User: The target is the glycine cleavage system H protein from Thoracicalcarea: MASVGVRAVCALRTFTPTCFSRLQNGLSRNFQFAVQRNLSVSHRVFADLKYTEQHEWVRLDGAVGTVGITAKAAESMGDLVYVEIAEPGLEVDQGDECGSVESVKAVSDIYAPVSGKITDRNTDLSDTPELVNQDPYGEQGWLFKIELSKPEELDALMTEEQYTAFITEE

The starting design is a 75-residue minibinder: SEEIERLYEETIAEYENVKRTREELFEKLKEIVKSPNKDKEHEKEKERIQKDLRELFRLKLILRKMIKKLEKLLQ

Folding the sequences together gives this model.
Amino acid sequence: MASVGVRAVCALRTFTPTCFSRLQNGLSRNFQFAVQRNLSVSHRVFADLKYTEQHEWVRLDGAVGTVGITAKAAESMGDLVYVEIAEPGLEVDQGDECGSVESVKAVSDIYAPVSGKITDRNTDLSDTPELVNQDPYGEQGWLFKIELSKPEELDALMTEEQYTAFITEE
Amino acid sequence: SEEIERLYEETIAEYENVKRTREELFEKLKEIVKSPNKDKEHEKEKERIQKDLRELFRLKLILRKMIKKLEKLLQ
């Protein structure tokens, strides 16, 4: 049983063996989807987010960090009506003001969680600022990307466990 | 020196003035966004306020950088 073909033949399932895995040409699409989904879930579940006391988060991907506000902060503000982020190219030090998020209830400045150069900002937020409320940690609700100049600054930021304790004590 | 301290104080005052002006503009923006009236005059005023907010934000960041430089000189 092996070779196959079909369902291969696969069914085949019980054939070529060892070579089963190499049904490479036919197997790969479904296997790739499963692997991608597992990797994606693992990244989201184990995302190494670091947090500030001002309720920003940063997720590192190589030398580039993605920054947003936490779900706690977004819930506290209510639906945002205005988001402003500094233009790409601006160099900031940790703690510098680099943006503003505003709702009908509140206004909050956004502070750079780490030193670096802002390389991108989420332009979807100009028309649809509530994406921050809907997807605060995801691909739609992030605020800006920053190329870190002092990666060691991440070590001083809070882990998820520390941030959870911090907001419970508030 | 006294010259640097004076510039620092003036820069701080302008920074706070810019912050206050932005807050006033944002209150106007919120009222326009909450209004059920969506005619062309409201859209034009909204766009004008948003433009002013962006320009004041750029100025706010420039002033913040000047303040940091002046603080280093005063150490």
């Amino acid at each position: 049983m092996a070779s196959v073909g079909v369902r291969a033949v696969c069914a085949l399932r019980t054939f070529t063996p060892t070579c089963f895995s190499r049904l490479q040409n036919g197997l790969s699409r479904n296997f790739q989807f499963a692997v991608q989904r597992n990797l994606s879930v693992s990244h989201r579940v184990f995302a190494d987010l670091k947090y500030t006391e001002q309720h920003e988060w940063v997720r590192l991907d190589g030398a580039v960090g993605t920054v947003g506000i936490t779900a706690k902060a977004a819930e506290s503000m209510g639906d945002l009506v205005y988001v402003e982020i500094a233009e790409p190219g601006l160099e900031v030090d940790q703690g510098d003001e680099c943006g503003s998020v505003e709702s009908v209830k509140a206004v909050s400045d956004i502070y750079a969680p780490v030193s670096g150069k802002i390389t991108d900002r989420n332009t979807d937020l100009s028309d649809t600022p509530e994406l921050v409320n809907q997807d605060p940690y995801g691909e739609q609700g992030w605020l800006f990307k920053i190329e870190l100049s002092k990666p060691e600054e991440l070590d001083a930021l809070m882990t998820e466990e520390q941030y959870t304790a911090f907001i419970t004590e508030e | 020196s006294e010259e640097i301290e004076r510039l620092y104080e003036e820069t701080i005052a302008e920074y706070e003035n810019v912050k206050r002006t932005r807050e006033e503009l944002f209150e106007k923006l919120k009222e326009i966004v909450k209004s059920p009236n969506k005619d062309k005059e409201h859209e034009k005023e909204k766009e004008r306020i948003q433009k002013d907010l962006r320009e004041l934000f750029r100025l706010k960041l420039i002033l913040r950088k000047m303040i940091k430089k002046l603080e280093k000189l005063l150490q």

How does it sit?

Expert: Structures and outcomes here all come from computation, not experiment. Two binder helices lie across the target's strands and loops. Binder Phe26, Leu29 and Leu53 gather around target Tyr82, while binder Arg58, Lys60 and Lys68 pair with acidic target side chains.

User: Round one is F57Y+L61K. Binder Phe57 covers target Glu84, Ile85, Ala86, Cys98 and Gly99, and binder Leu61 meets target Ala86 and Glu97. Which way does binding move?

Expert: Sharply downward, by prediction. No reliable pose emerges. A charge may suit Leu61's packing site poorly, but neither mutation is isolated. The starting design stays.

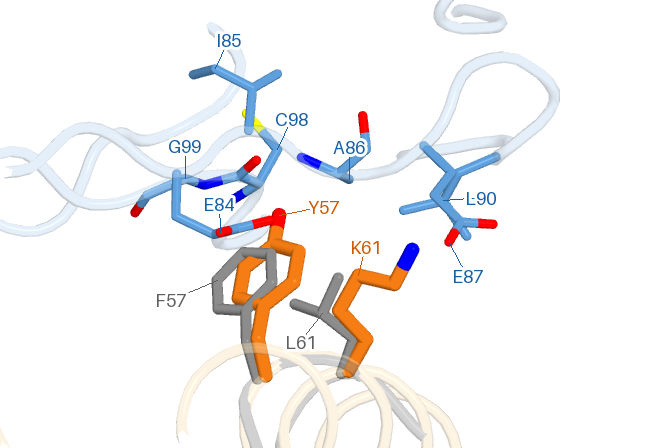
F57Y+L61K overlaid on the earlier pose near target Ala86 and Cys98, with old side chains gray, new ones orange and target residues blue. Dashes in these pictures mark polar contacts in a single prediction; the text counts only contacts that most of the models share.

User: Next is K30I+Q50K. Binder Lys30 touches target Val104 and hydrogen-bonds to its backbone; binder Gln50 grazes target Tyr82. What is expected?

Expert: Likely improved binding, so both carry forward. Ile30 contacts target Val81 and Val104, a plausible hydrophobic match. Lys50 lies against target Tyr82 and hydrogen-bonds to the Ser126 backbone. Binder Arg22 also gains a salt bridge to target Glu102, while binder Leu61 leaves target Ala86.

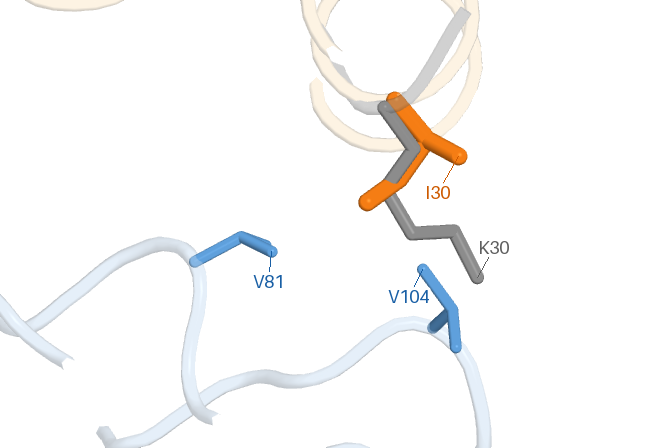
K30I beside target Val81 and Val104.

User: E14M+K50R+R58H changes binder Glu14, which has no steady contact, that Lys50, and Arg58, which pairs with target Glu87. Tighter or looser than the best design so far?

Expert: Looser, as modelled, so it is dropped. In a different pose, Arg50 pairs with target Glu102, His58 hydrogen-bonds to target Glu84, and Met14 brushes target Leu12. These may not replace the contacts given up.

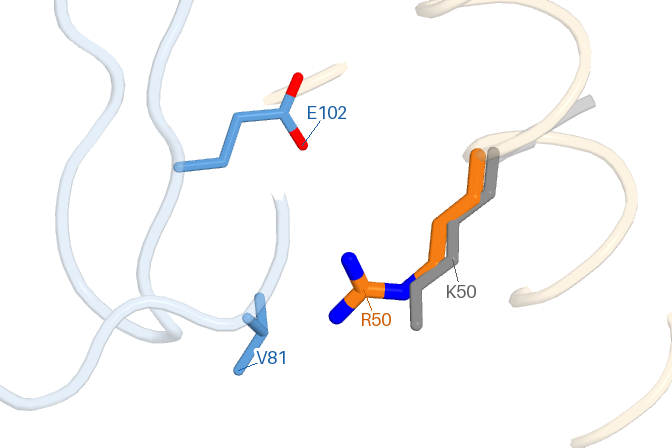
K50R with target Val81 and Glu102.

User: Consider L53V+F57Q+K60Y. Binder Leu53 touches target Tyr82, Phe57 covers the target's Gly99 patch, and Lys60 bridges target Glu97 and Asp109. Is this a downgrade?

Expert: Yes, a predicted downgrade, and it is discarded. The binder moves elsewhere, with Val53 at target Phe166, Gln57 at target Glu53, and Tyr60 at target Gln94 and Ala156. Losing a ring and a charge together probably loosens the original site.

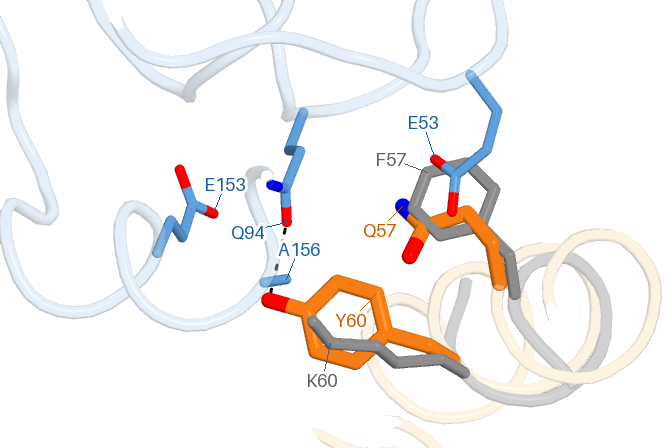
F57Q and K60Y with target Glu53, Gln94 and Ala156.

User: In L59S+K65Y, binder Leu59 has no steady contact and Lys65 hydrogen-bonds to the target's Glu91 backbone. Could this weaken the interaction?

Expert: Unlikely; predicted binding stays similar, and neither is kept. The pose shifts and neither new residue holds a contact, suggesting that hydrogen bond is dispensable.

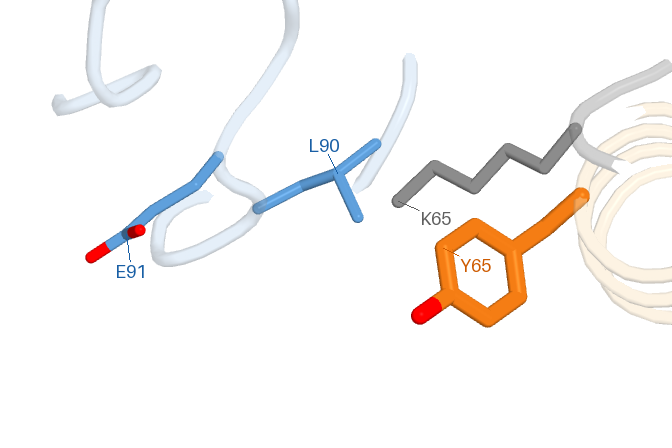
K65Y near target Leu90 and Glu91.

User: K50H+L59V revisits binder Leu59 and Lys50, which reaches target Tyr82 and Ser126. Where does binding go?

Expert: Downward, in the prediction, so Lys50 and Leu59 remain. His50 keeps target Tyr82 but loses the Ser126 hydrogen bond. Since Val59 makes no steady contact, histidine's shorter reach is the likelier cause.

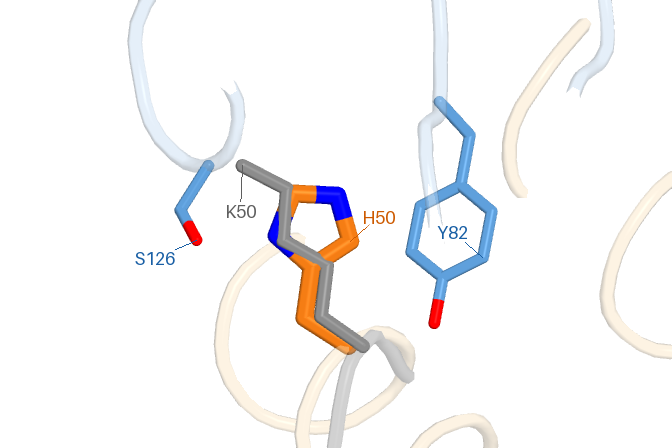
K50H with target Tyr82 and Ser126.

User: Now V33I+F57Y+K60R. Binder Val33 skims target Val81, Phe57 lies over target Cys98 and Gly99, and Lys60 pairs with target Glu97 and Asp109. What is the expected outcome?

Expert: Binding likely improves, and all three are kept. Ile33 settles against target Val81, Tyr57 adds a hydrogen bond to the target's Gly99 backbone, and Arg60 retains both salt bridges. Binder Leu61 regains target Ala86, and binder Lys65 meets target Leu90. The edits seem to add contacts while preserving each site's chemistry. Tyrosine's fit here also casts suspicion on L61K in round one.

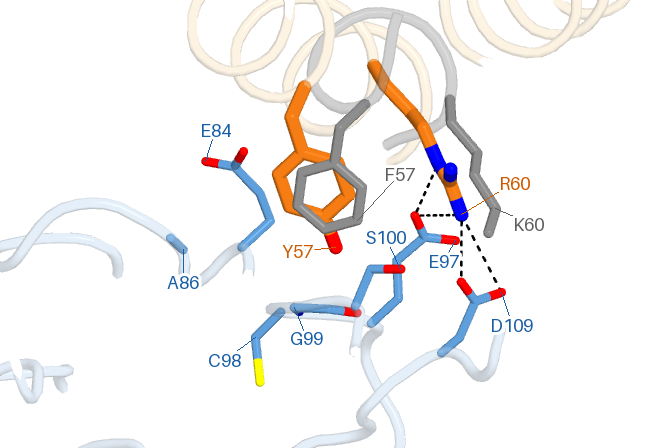
F57Y and K60R with target Glu97, Gly99 and Asp109.

User: R20Y+L53Y+Y57N replaces binder Arg20, which grazes target Val4, Leu53 against target Tyr82, and Tyr57 at target Gly99. Is it a tighter or looser binder?

Expert: Much looser by prediction, with no dependable pose, so it is set aside. Asparagine probably cannot cover the ring's patch, though the other mutations may contribute.

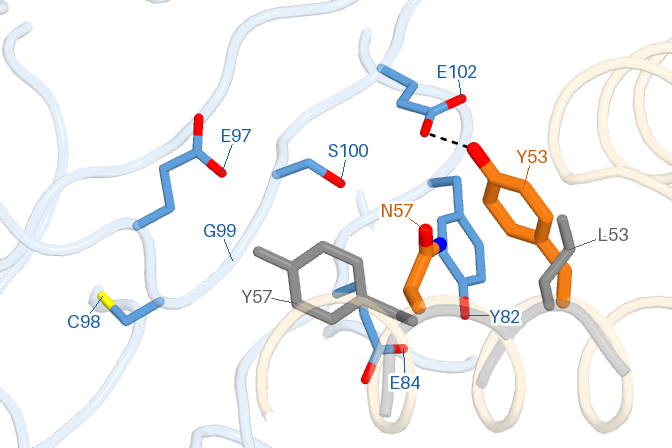
Y57N and L53Y near target Tyr82, Glu84 and Gly99.

User: Take F26Y+Y57H+R60V. Binder Phe26 contacts target Val81, Tyr82 and Glu102; Tyr57 holds target Gly99; Arg60 bridges target Glu97 and Asp109. Does it count as a downgrade?

Expert: Yes, a large predicted one, and nothing is retained. The complex has no trustworthy arrangement. Valine cannot form salt bridges, but with three interface positions altered, blame stays uncertain.

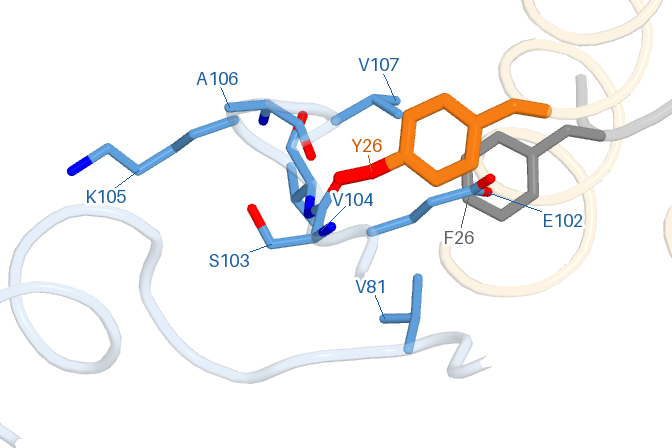
F26Y near target Val81, Glu102 and Val104.

User: With R22K+L29F+L53F, binder Arg22 starts out paired with target Glu102, and both leucines touch target Tyr82. Might the interaction weaken?

Expert: Unlikely; it is predicted to strengthen greatly, making this the best design so far. Lys22 keeps the salt bridge, Phe29 rests on target Val81, and Phe53 on target Tyr82. Binder Lys50 gains a salt bridge to target Asp127, while binder Lys65 loses its packing with target Leu90. The larger rings may fill the interface better, though no mutation is tested alone.

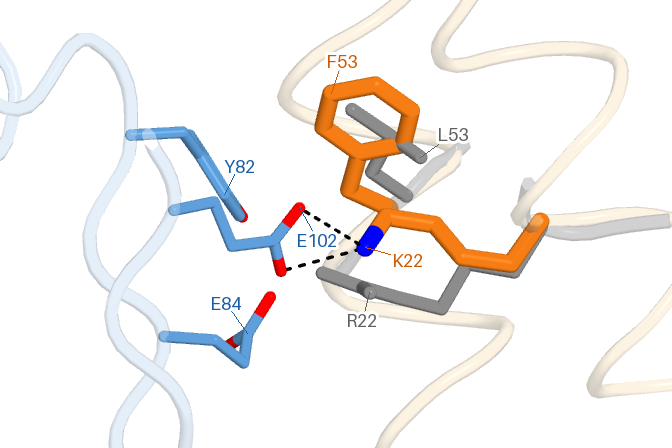
R22K and L53F with target Tyr82 and Glu102.

User: I30M+E47F+F53I alters binder Ile30 on target Val104, Glu47 near the like-charged target Asp127, and Phe53 on target Tyr82. Which direction does binding take?

Expert: Steeply downward, as computed, so these are dropped. Met30 touches target Val81 and Val104, Phe47 has no steady partner, and Ile53 still meets target Tyr82. The pose shifts: binder Arg54 pairs with target Glu84, but binder Tyr15 loses its hydrogen bond to target Glu97, and binder Tyr57 leaves target Cys98. The ring at 53 may help hold the alignment.

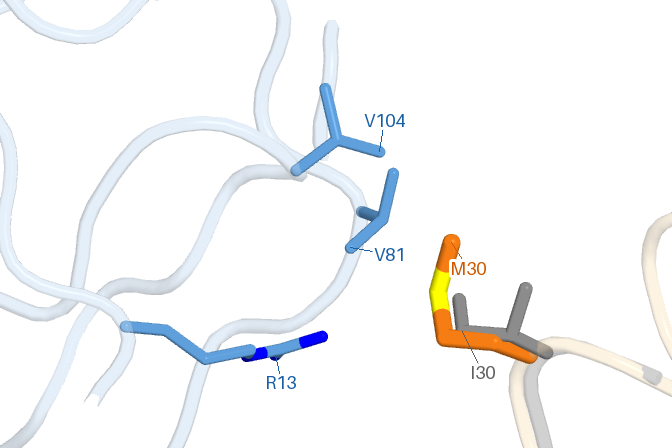
I30M with target Val81 and Val104.

User: Then F26I+I30T+Y57F. Binder Phe26 touches target Val81 and Glu102, Ile30 target Val104, and Tyr57 the target's Gly99 backbone. What should we expect?

Expert: Likely much impaired binding, so the best design so far stands. In a shifted pose, Ile26 moves to target Val107, Thr30 only skims target Val104, and Phe57 covers its patch without the hydrogen bond. Thinner hydrophobic coverage and that missing bond could both matter.

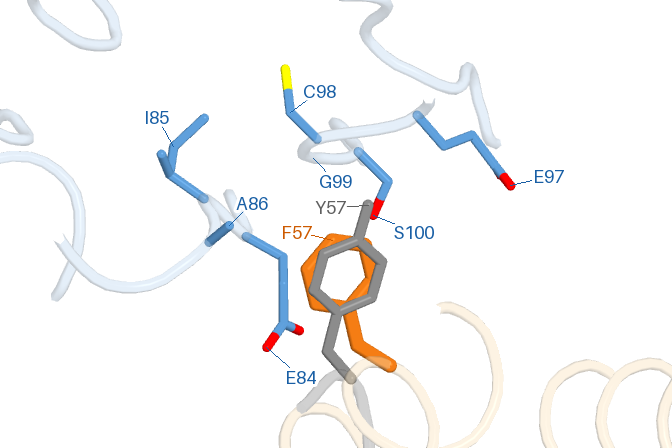
Y57F with target Glu84, Cys98 and Gly99.

User: In K34S+E47L+F53Y, binder Lys34 brushes target Val104, Glu47 sits near target Asp127, and Phe53 meets target Tyr82. Tighter or looser?

Expert: Far looser, the prediction says, and it is not adopted. Ser34 and Leu47 lack steady contacts. Tyr53 keeps target Tyr82 and hydrogen-bonds to target Glu102, but the pose shifts. Binder Phe26 trades target Val81 for Val107, and binder Lys50 loses target Tyr82 and Ser126. The added hydroxyl may gain its bond at its neighbors' expense.

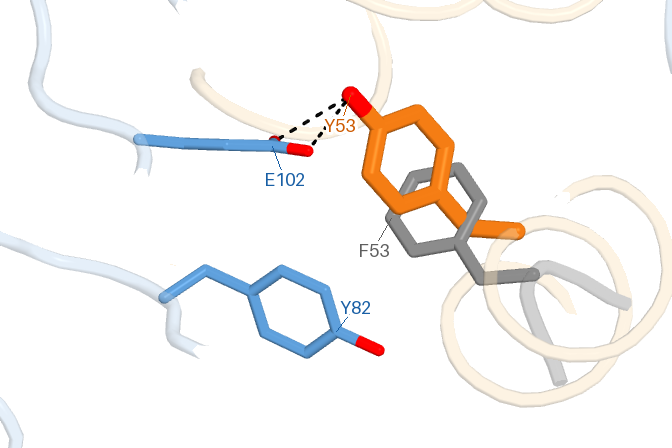
F53Y with target Tyr82 and Glu102.

User: E47N+K68R changes binder Glu47, near target Asp127, and Lys68, which bridges target Asp93 and Asp96. Would that be a downgrade?

Expert: No, essentially a lateral move in predicted binding, and it is not carried forward. Asn47 removes the like-charge pairing, and binder Tyr57 gains a hydrogen bond to the target's Cys98 backbone. However, Arg68 bridges only target Asp96, and binder Lys50 loses target Asp127. Gains and losses may cancel.

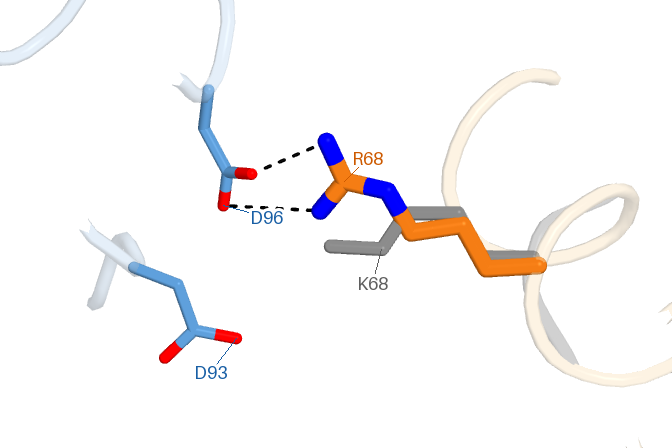
K68R with target Asp93 and Asp96.

User: Consider K50E+Y57K+K65Q. Binder Lys50 engages target Tyr82, Ser126 and Asp127, Tyr57 covers target Gly99, and Lys65 grazes target Leu90 and Glu91. Could it weaken binding?

Expert: Yes, severely by prediction, and it is discarded. No convincing pose forms. Glu50 would likely repel target Asp127, and Lys57 offers no flat ring for packing.

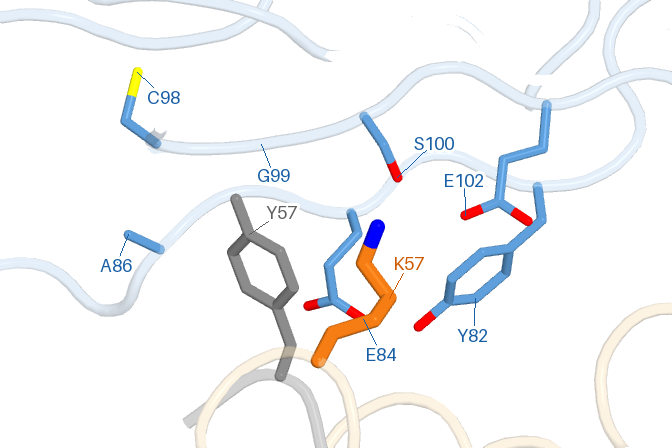
Y57K overlaid on the earlier pose near target Glu84, Cys98 and Gly99.

User: K34Y+F53I+K68G replaces binder Lys34, just reaching target Val104, Phe53 on target Tyr82, and Lys68, paired with target Asp93 and Asp96. How does binding move?

Expert: Far downward, as modelled, so none is kept. Tyr34 contacts target Val104 and Ile53 target Tyr82, but Gly68 forfeits both salt bridges. As in the other F53I variant, the pose shifts and binder Tyr15 loses target Glu97, hinting that isoleucine supports this arrangement poorly.

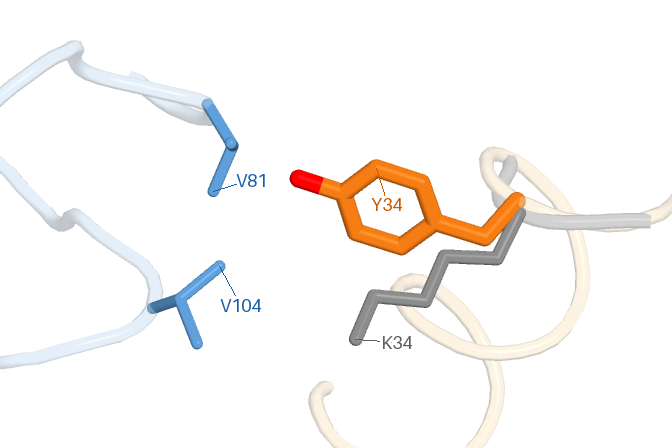
K34Y with target Val81 and Val104.

User: In Y15M+E47R+F53L, binder Tyr15 hydrogen-bonds to target Glu97, Glu47 lies near target Asp127, and Phe53 touches target Tyr82. What is the expected result?

Expert: Likely a large impairment, so it is dropped. Met15 and Arg47 hold no steady contacts, while Leu53 stays on target Tyr82. The pose shifts, bringing binder Arg54 against target Glu84 and near the like-charged target Arg121. The lost hydrogen bond and smaller side chain at 53 may both cost binding.

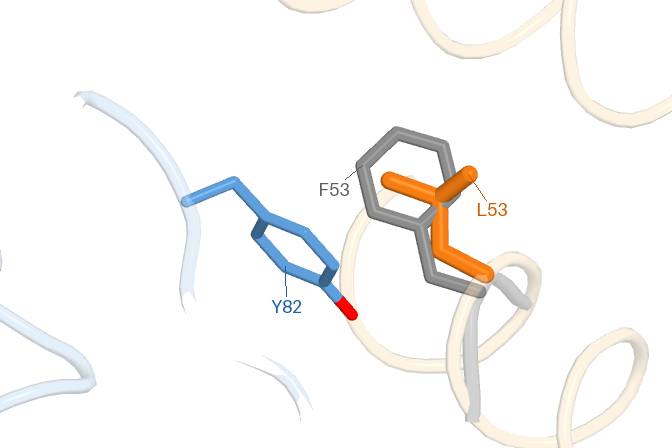
F53L beside target Tyr82.

User: Which design is best overall?

Expert: The one from round ten, carrying R22K+L29F+K30I+V33I+Q50K+L53F+F57Y+K60R. It has a confidently modelled interface and is predicted to bind far better than the start.

Its sequence is: SEEIERLYEETIAEYENVKRTKEELFEKFIEIIKSPNKDKEHEKEKERIKKDFRELYRLRLILRKMIKKLEKLLQ

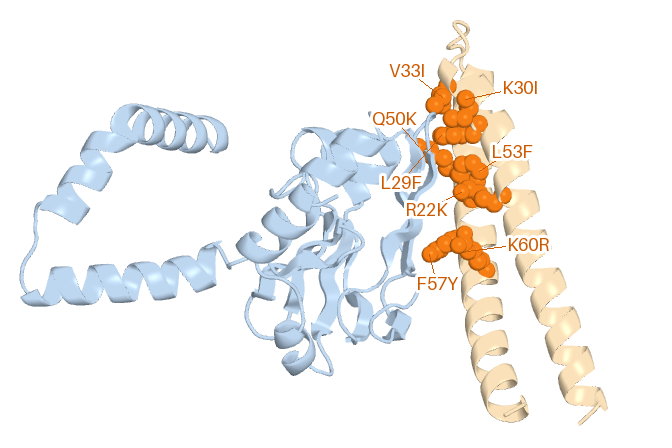
The whole final complex, with the target pale blue, the binder pale orange and side chains that differ from the start as orange spheres.

User: What does this target want from a binder?

Expert: The predictions favor a hydrophobic center with positive charges around it, though grouped mutations leave individual credit uncertain. Binder Phe26, Phe29, Ile30 and Ile33 cover target Val81 and Val104. Binder Phe53 meets target Tyr82, binder Tyr57 combines ring packing with a hydrogen bond to target Gly99, and binder Leu61 covers target Ala86.

Around them, the favored binder residues are Lys22 for target Glu102, Lys50 for target Ser126 and Asp127, Arg60 for target Glu97 and Asp109, and Lys68 for target Asp93 and Asp96. Binder Tyr15 and Arg64 also hold target Glu97.

Binder positions 59 and 65 appear tolerant, and removing the charge at 47 brings no evident gain. The predictions disfavor variants that replace Phe53 or Lys50, give up Tyr57, put a charge at 61, or strip the positive charge from 60.